The binder covers a mostly helical face of a DUF3489 domain-containing protein from an unclassified Nitrobacter, where arginines and lysines lie near a tryptophan-bearing loop and some nonpolar side chains. All structures and binding effects here are computed, not measured.

Target: MVRASAEANKRANKQTKLLDLLRRPAGATIATLVEVSGWQQHSVRGFLAGVVRKRLGLELVSSLEADQRIYRIVAAKQA

Starting binder, the first running best: GEEEVIEILREKYGFSEEELNFFRKISKEIKEKQGVDVAELALSLVEKVKNGEMTIDEALSKFFEAIGVEDQDIEDKLGGILMLLIMEYQ

The predicted pose of the binder on its target:
Amino acid sequence: MVRASAEANKRANKQTKLLDLLRRPAGATIATLVEVSGWQQHSVRGFLAGVVRKRLGLELVSSLEADQRIYRIVAAKQA
Amino acid sequence: GEEEVIEILREKYGFSEEELNFFRKISKEIKEKQGVDVAELALSLVEKVKNGEMTIDEALSKFFEAIGVEDQDIEDKLGGILMLLIMEYQ
Repeated sequence: MVRASAEANKRANKQTKLLDLLRRPAGATIATLVEVSGWQQHSVRGFLAGVVRKRLGLELVSSLEADQRIYRIVAAKQA
Repeated sequence: GEEEVIEILREKYGFSEEELNFFRKISKEIKEKQGVDVAELALSLVEKVKNGEMTIDEALSKFFEAIGVEDQDIEDKLGGILMLLIMEYQ
């Protein structure tokens, strides 16, 4: 009961931190997202694939920069 | 069950028929190879996360351990589905 509510709040806080990083022009690597969230890599990847792309409907792109994969949220398309 | 998961993915998260057919095909393969019903496993882990019995990391770890998939693309897609279900049932 209380545990479920507390877990939801912690999850929301982690999501906000990750989204803030992904919205920055510099974006984020998976390693940075892992470090900031405290999640393992597979949880960060699940967040990107499911929550960012599908639940939030955001356009997540990646590019290879200095031998690192950088993920970014681009501004929502018109409409 | 599997149809419950499919309905959520289609109706709430806009999965295409191609994406849903992929989920059905990979779920069938995993059941054949590992004896694991992917949708049932996912829903049981979701309940444990909801009840505070597991963290998200623990649920993802047990999920991937049970399904035995070593393809990163498949892991990303299935892990994404588990994350969506966790968000749906909280």

Each round changes the running best, and only an improvement carries forward. Changed residues are always the binder's.

Q: Do E19D, V49I, D57G and E88L affect binding? E19 forms a salt bridge with target K54, D57 hydrogen-bonds to target Q40 and S43, E88 grazes target R55, and V49 has no steady contact.

A: They seem to: predicted binding weakens sharply. No reliable pose emerges, so blame is hard to place, though glycine cannot supply D57's side-chain bonds.

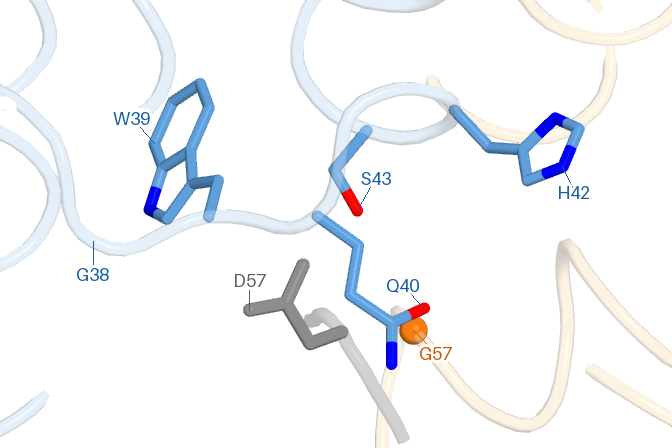
D57G near target W39, Q40 and S43, with the old side chain gray, the new orange and the target blue. Here and below, any dashes link polar atoms that lie close in one sampled model; the text counts only contacts that most of the models share.

Q: Evaluate F15Y with I56L: better, worse or equivalent? Loop residue F15 rests on target K54; I56 brushes target R11, W39 and S43.

A: Better, by prediction, and both carry forward. Y15 stays against K54, while L56 settles onto R11 and W39. Leucine's shape may fit better, but neither change is isolated.

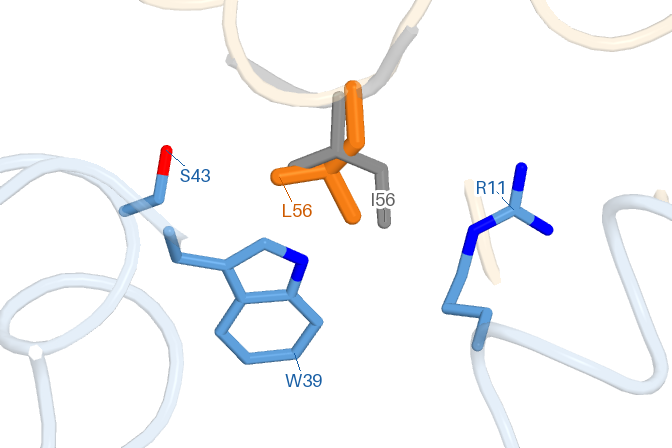
I56L beside target R11, W39 and S43.

Q: Might S61P, F64R, Q72K and M87R bind more poorly? S61 hydrogen-bonds to target Q40 and H42, F64 meets target H42, Q72 target R45, and M87 target Q15, V51 and R55.

A: Yes, far poorer binding is expected, with no trustworthy pose. Added positive charge facing a basic surface and a proline within helix 4 are both plausible causes.

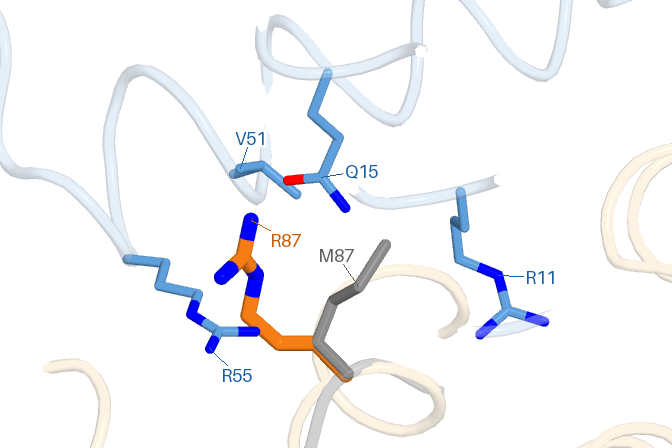
M87R laid onto the earlier pose, near target R11, Q15, V51 and R55.

Q: Do E19S, L56M, D57P and S61A leave binding better or worse? E19 pairs with target K54, L56 touches target R11 and W39, and D57 and S61 bond to target Q40 and nearby residues.

A: Much worse, as modelled. M56 keeps leucine's contacts, but the salt bridge and the hydrogen bonds from 57 and 61 vanish, probably outweighing small gains elsewhere.

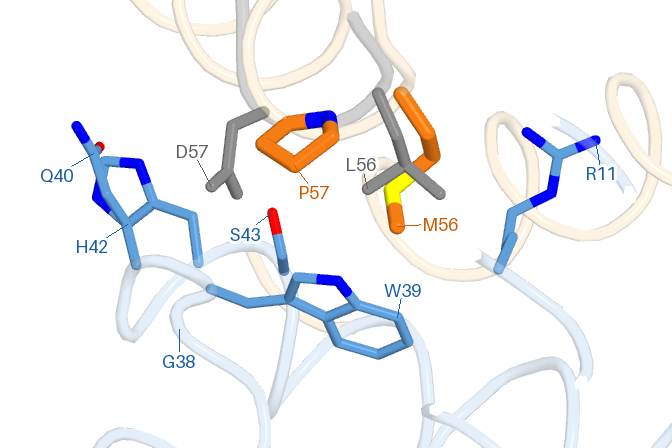
D57P and L56M near target R11, W39, Q40 and S43.

Q: Claim: M87Q beats the running best. Agree or disagree? In helix 5, M87 lies against target Q15, V51 and R55.

A: Disagree; predicted binding is about equal, so M87 stays. Glutamine hydrogen-bonds to Q15 and R55, perhaps offsetting the lost nonpolar contact with V51.

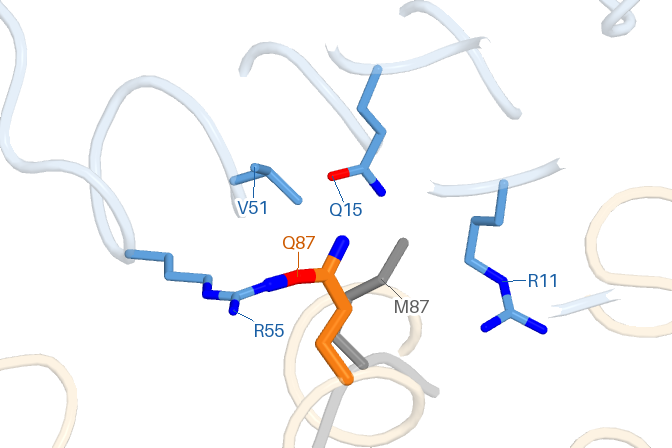
M87Q among target R11, Q15, V51 and R55.

Q: Do E19P and Q72K affect binding? E19 pairs with target K54, and Q72 leans on target R45.

A: They seem to: computed binding weakens. Proline abandons the salt bridge and lysine brings a like charge close to R45; either could hurt.

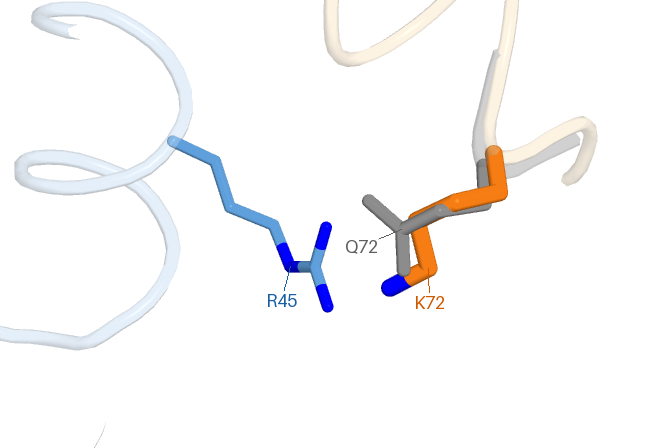
Q72K beside target R45.

Q: Is Q72W better, worse or equivalent? Q72, in helix 5, contacts target R45.

A: Worse, by prediction. Tryptophan also lies against R45, so the contacts do not explain the drop.

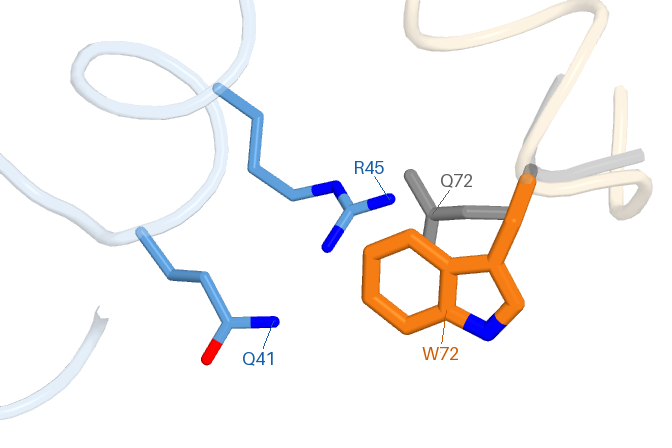
Q72W near target Q41 and R45.

Q: Might D57S with F64L bind more poorly? D57 touches target W39 and bonds to target Q40 and S43; F64 rests on target H42.

A: Yes, poorer binding is expected. L64 still meets H42, but S57 keeps only its bonding to Q40, and binder L56 loses its contacts. Serine may be too short to secure this loop.

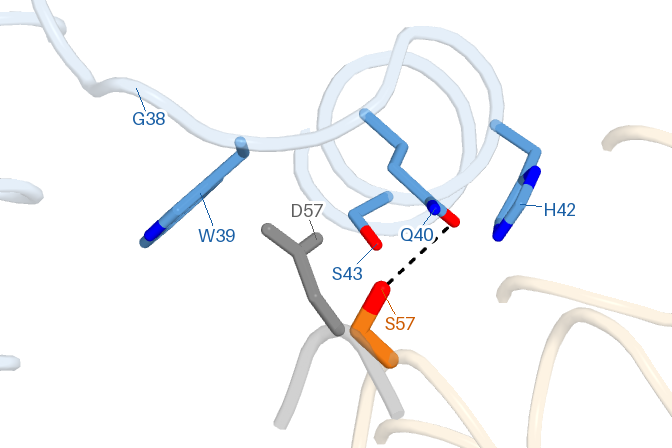
D57S near target W39, Q40 and S43.

Q: Do Y13D and Q90Y leave binding better or worse? Y13 lies against target R55, and the terminal Q90 hydrogen-bonds to target R11.

A: Worse, as modelled. D13 and binder E88 gain salt bridges to R55, but binder M87 leaves it and Y90 only skims R11. The new charge pairs apparently fail to repay the lost packing and hydrogen bonding.

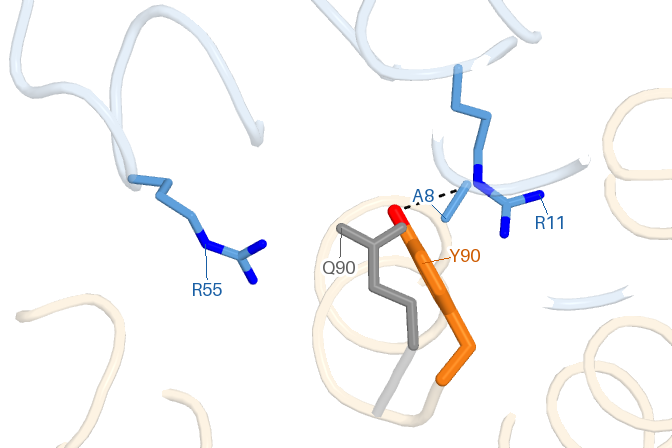
Q90Y near target A8, R11 and R55.

Q: Claim: L41V with I86L binds better. Agree or disagree? L41, in helix 3, has no steady target contact; I86 grazes target R11.

A: Disagree; predicted binding is worse. Neither new residue holds the target, while binder L56 loses target W39 and binder M87 loses target V51, suggesting an indirect effect on packing.

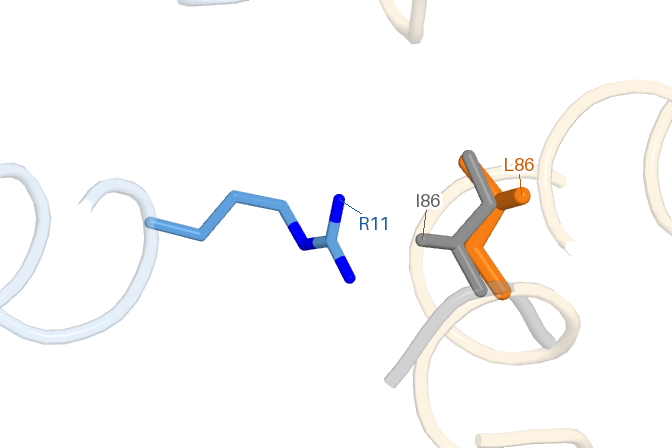
I86L near target R11.

Q: Do Y13W, V49K, D57E and L60V affect binding? Y13 meets target R55, V49 brushes target R11, D57 bonds to target Q40 and S43, and L60 touches S43.

A: They don't appear to in the prediction, and none is kept. W13 holds R55, E57 preserves the hydrogen bonding, and V60 meets target Q40 and H42. Gains may balance K49's like charge near R11 and binder L56's lost contacts.

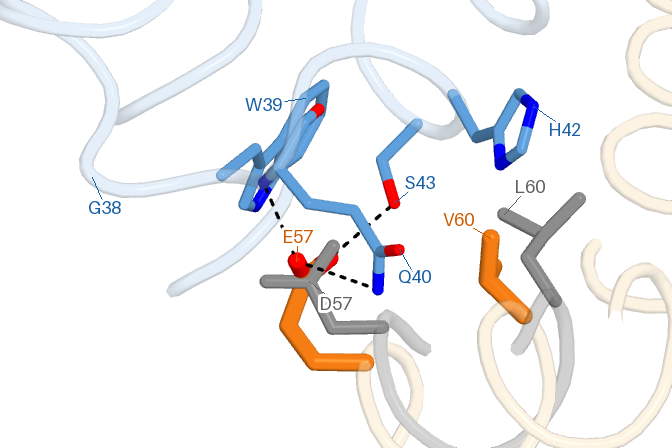
D57E and L60V near target W39, Q40, H42 and S43.

Q: Is E19T with L56V better, worse or equivalent? E19 pairs with target K54; L56 touches target R11 and W39.

A: Worse, by prediction. Threonine loses the salt bridge and the shorter valine misses W39, and both may contribute.

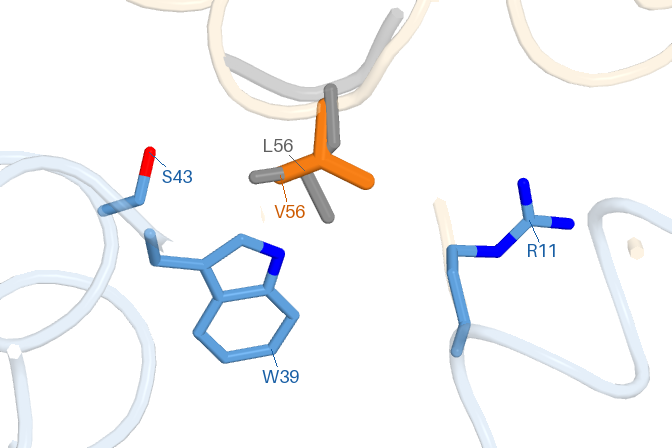
L56V beside target R11, W39 and S43.

Q: Might M83F bind more poorly? M83, in helix 5, covers target G46, F47 and V51.

A: No; it should bind better, and it is kept. The ring retains those contacts and reaches target W39, probably filling this nonpolar patch more fully, although binder L56 and M87 each give up some contact.

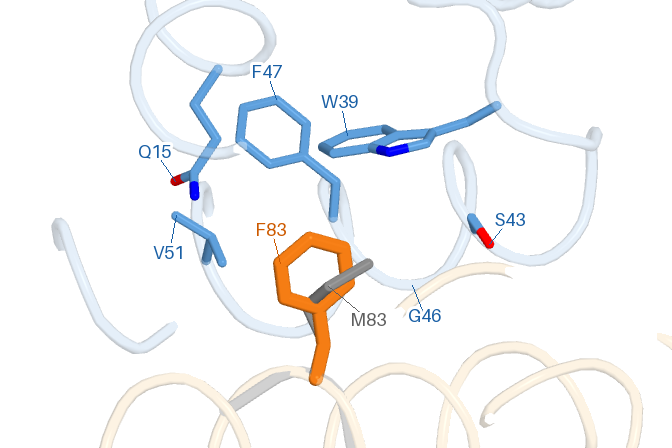
M83F among target W39, G46, F47 and V51.

Q: Do E19Q and L84Q leave binding better or worse? E19 pairs with target K54; L84 lies against target G50 and R55.

A: Far worse, as modelled. Q19 hydrogen-bonds to K54, and Q84 bonds to the G50 backbone but leaves R55. These neutral bonds seem poor substitutes for a charge pair and leucine's packing.

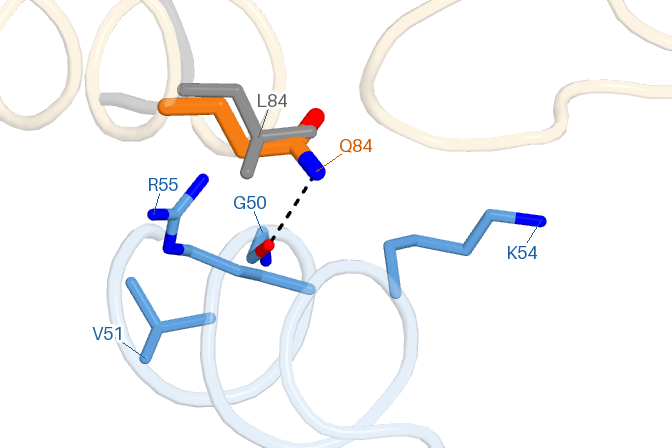
L84Q near target G50, V51, K54 and R55.

Q: Claim: K33R, E58Q, L60M and M87E improve binding. Agree or disagree? K33 and E58 have no steady contact, L60 touches target H42 and S43, and M87 touches target R55.

A: Agree, predicted binding improves, and all carry forward. R33 and Q58 stay clear, M60 keeps leucine's contacts, and E87 forms salt bridges with target R11 and R55. That pairing is a likely contributor, though not isolated here.

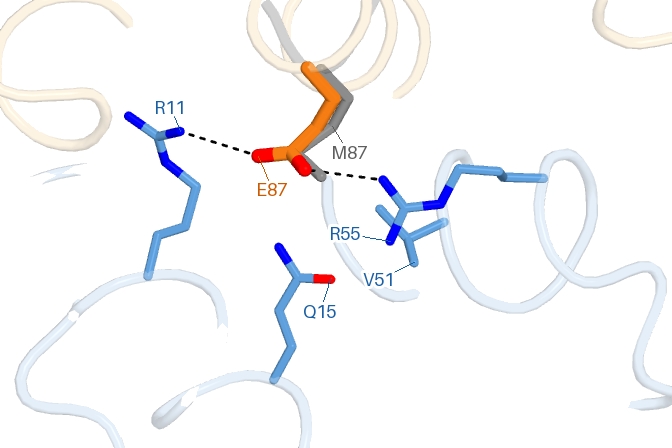
M87E among target R11, Q15, V51 and R55.

Q: Do L56V and D76K affect binding? L56 touches target R11, and D76 forms a salt bridge with target R45.

A: They seem to: computed binding falls steeply. V56 still meets R11, but K76 hardly contacts R45, making the charge reversal the likelier cause.

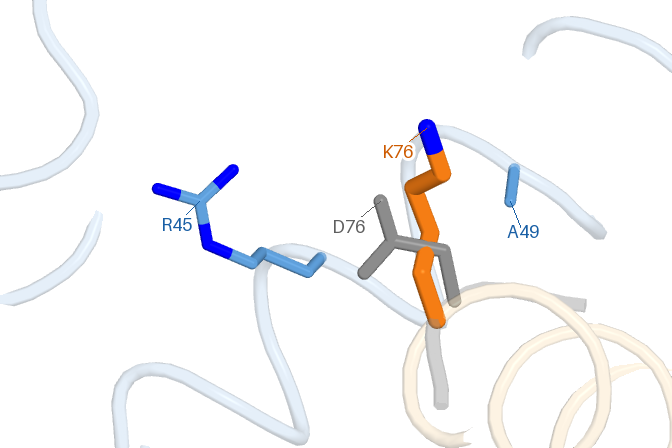
D76K near target R45 and A49.

Q: Is Y15Q better, worse or equivalent? Y15 rests on target K54.

A: Worse, by prediction. Glutamine only grazes K54, suggesting that a ring better supports the lysine's hydrocarbon stem.

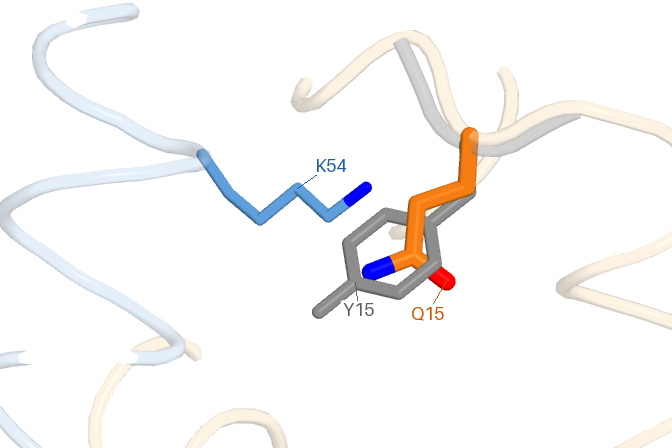
Y15Q beside target K54.

Q: Might E87N bind more poorly? E87 bridges target R11 and R55.

A: Yes, poorer binding is expected. Shorter and neutral, asparagine merely brushes the arginines, and binder F83 loses contact with R11. Glutamate's charge and reach both probably matter.

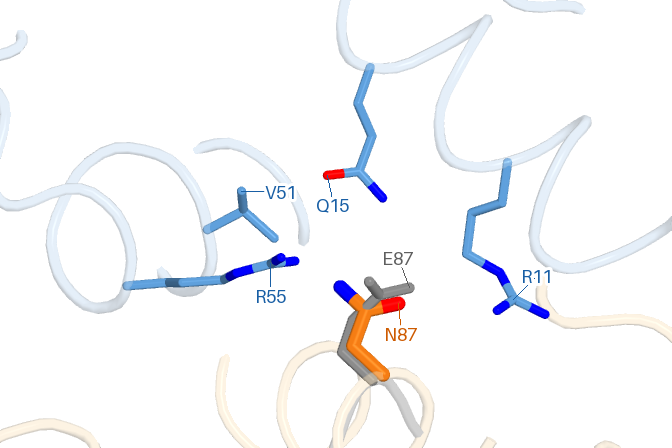
E87N among target R11, Q15, V51 and R55.

Q: Do G14L, E19I, Q72N and F83L leave binding better or worse? G14 skims target K54, E19 pairs with it, Q72 meets target R45, and F83 spans target R11, Q15, W39, G46, F47 and V51.

A: Much worse, as modelled, and the pose shifts. L14, I19 and N72 make no steady contact, while L83 retains only G46 and F47. The losses probably add up.

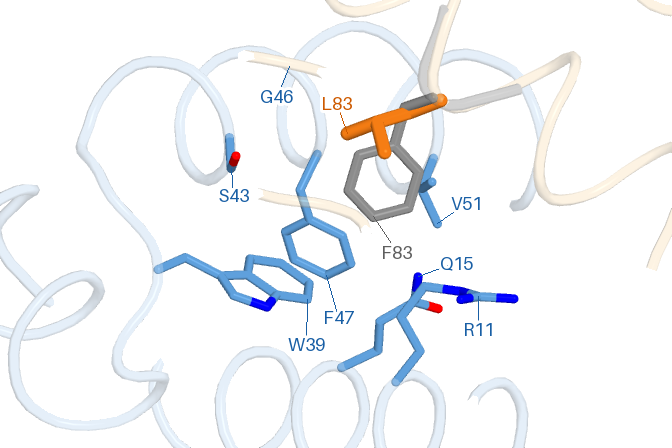
F83L among target R11, Q15, W39, G46, F47 and V51.

The overall best carries F15Y, K33R, I56L, E58Q, L60M, M83F and M87E. It is predicted to bind far better than the start, with a confidently modelled interface.

Final binder: GEEEVIEILREKYGYSEEELNFFRKISKEIKERQGVDVAELALSLVEKVKNGEMTLDQAMSKFFEAIGVEDQDIEDKLGGILFLLIEEYQ

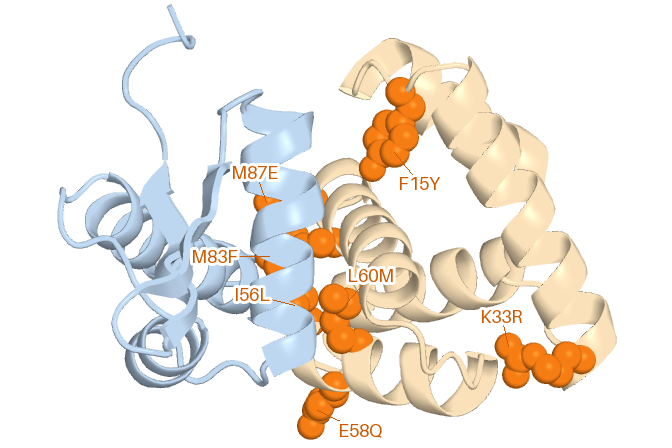
The final complex, with the target pale blue, the binder pale orange and side chains differing from the start as orange spheres.

The predictions favor phenylalanine at binder position 83, over target W39, G46, F47 and V51, and a ring at 15 against target K54. They favor acids facing the basic residues: E87 between target R11 and R55, E19 at target K54, and D76 at target R45. Aspartate, or perhaps glutamate, at 57 and serine at 61 suit the target's Q40 loop, with leucines at 56 and 84 and glutamine at 72 completing the fit. Support for 19, 56, 57, 61, 76 and 84 comes only from combined changes. The predictions discourage positive charges facing target arginines, prolines within helices, and shorter side chains that surrender these contacts.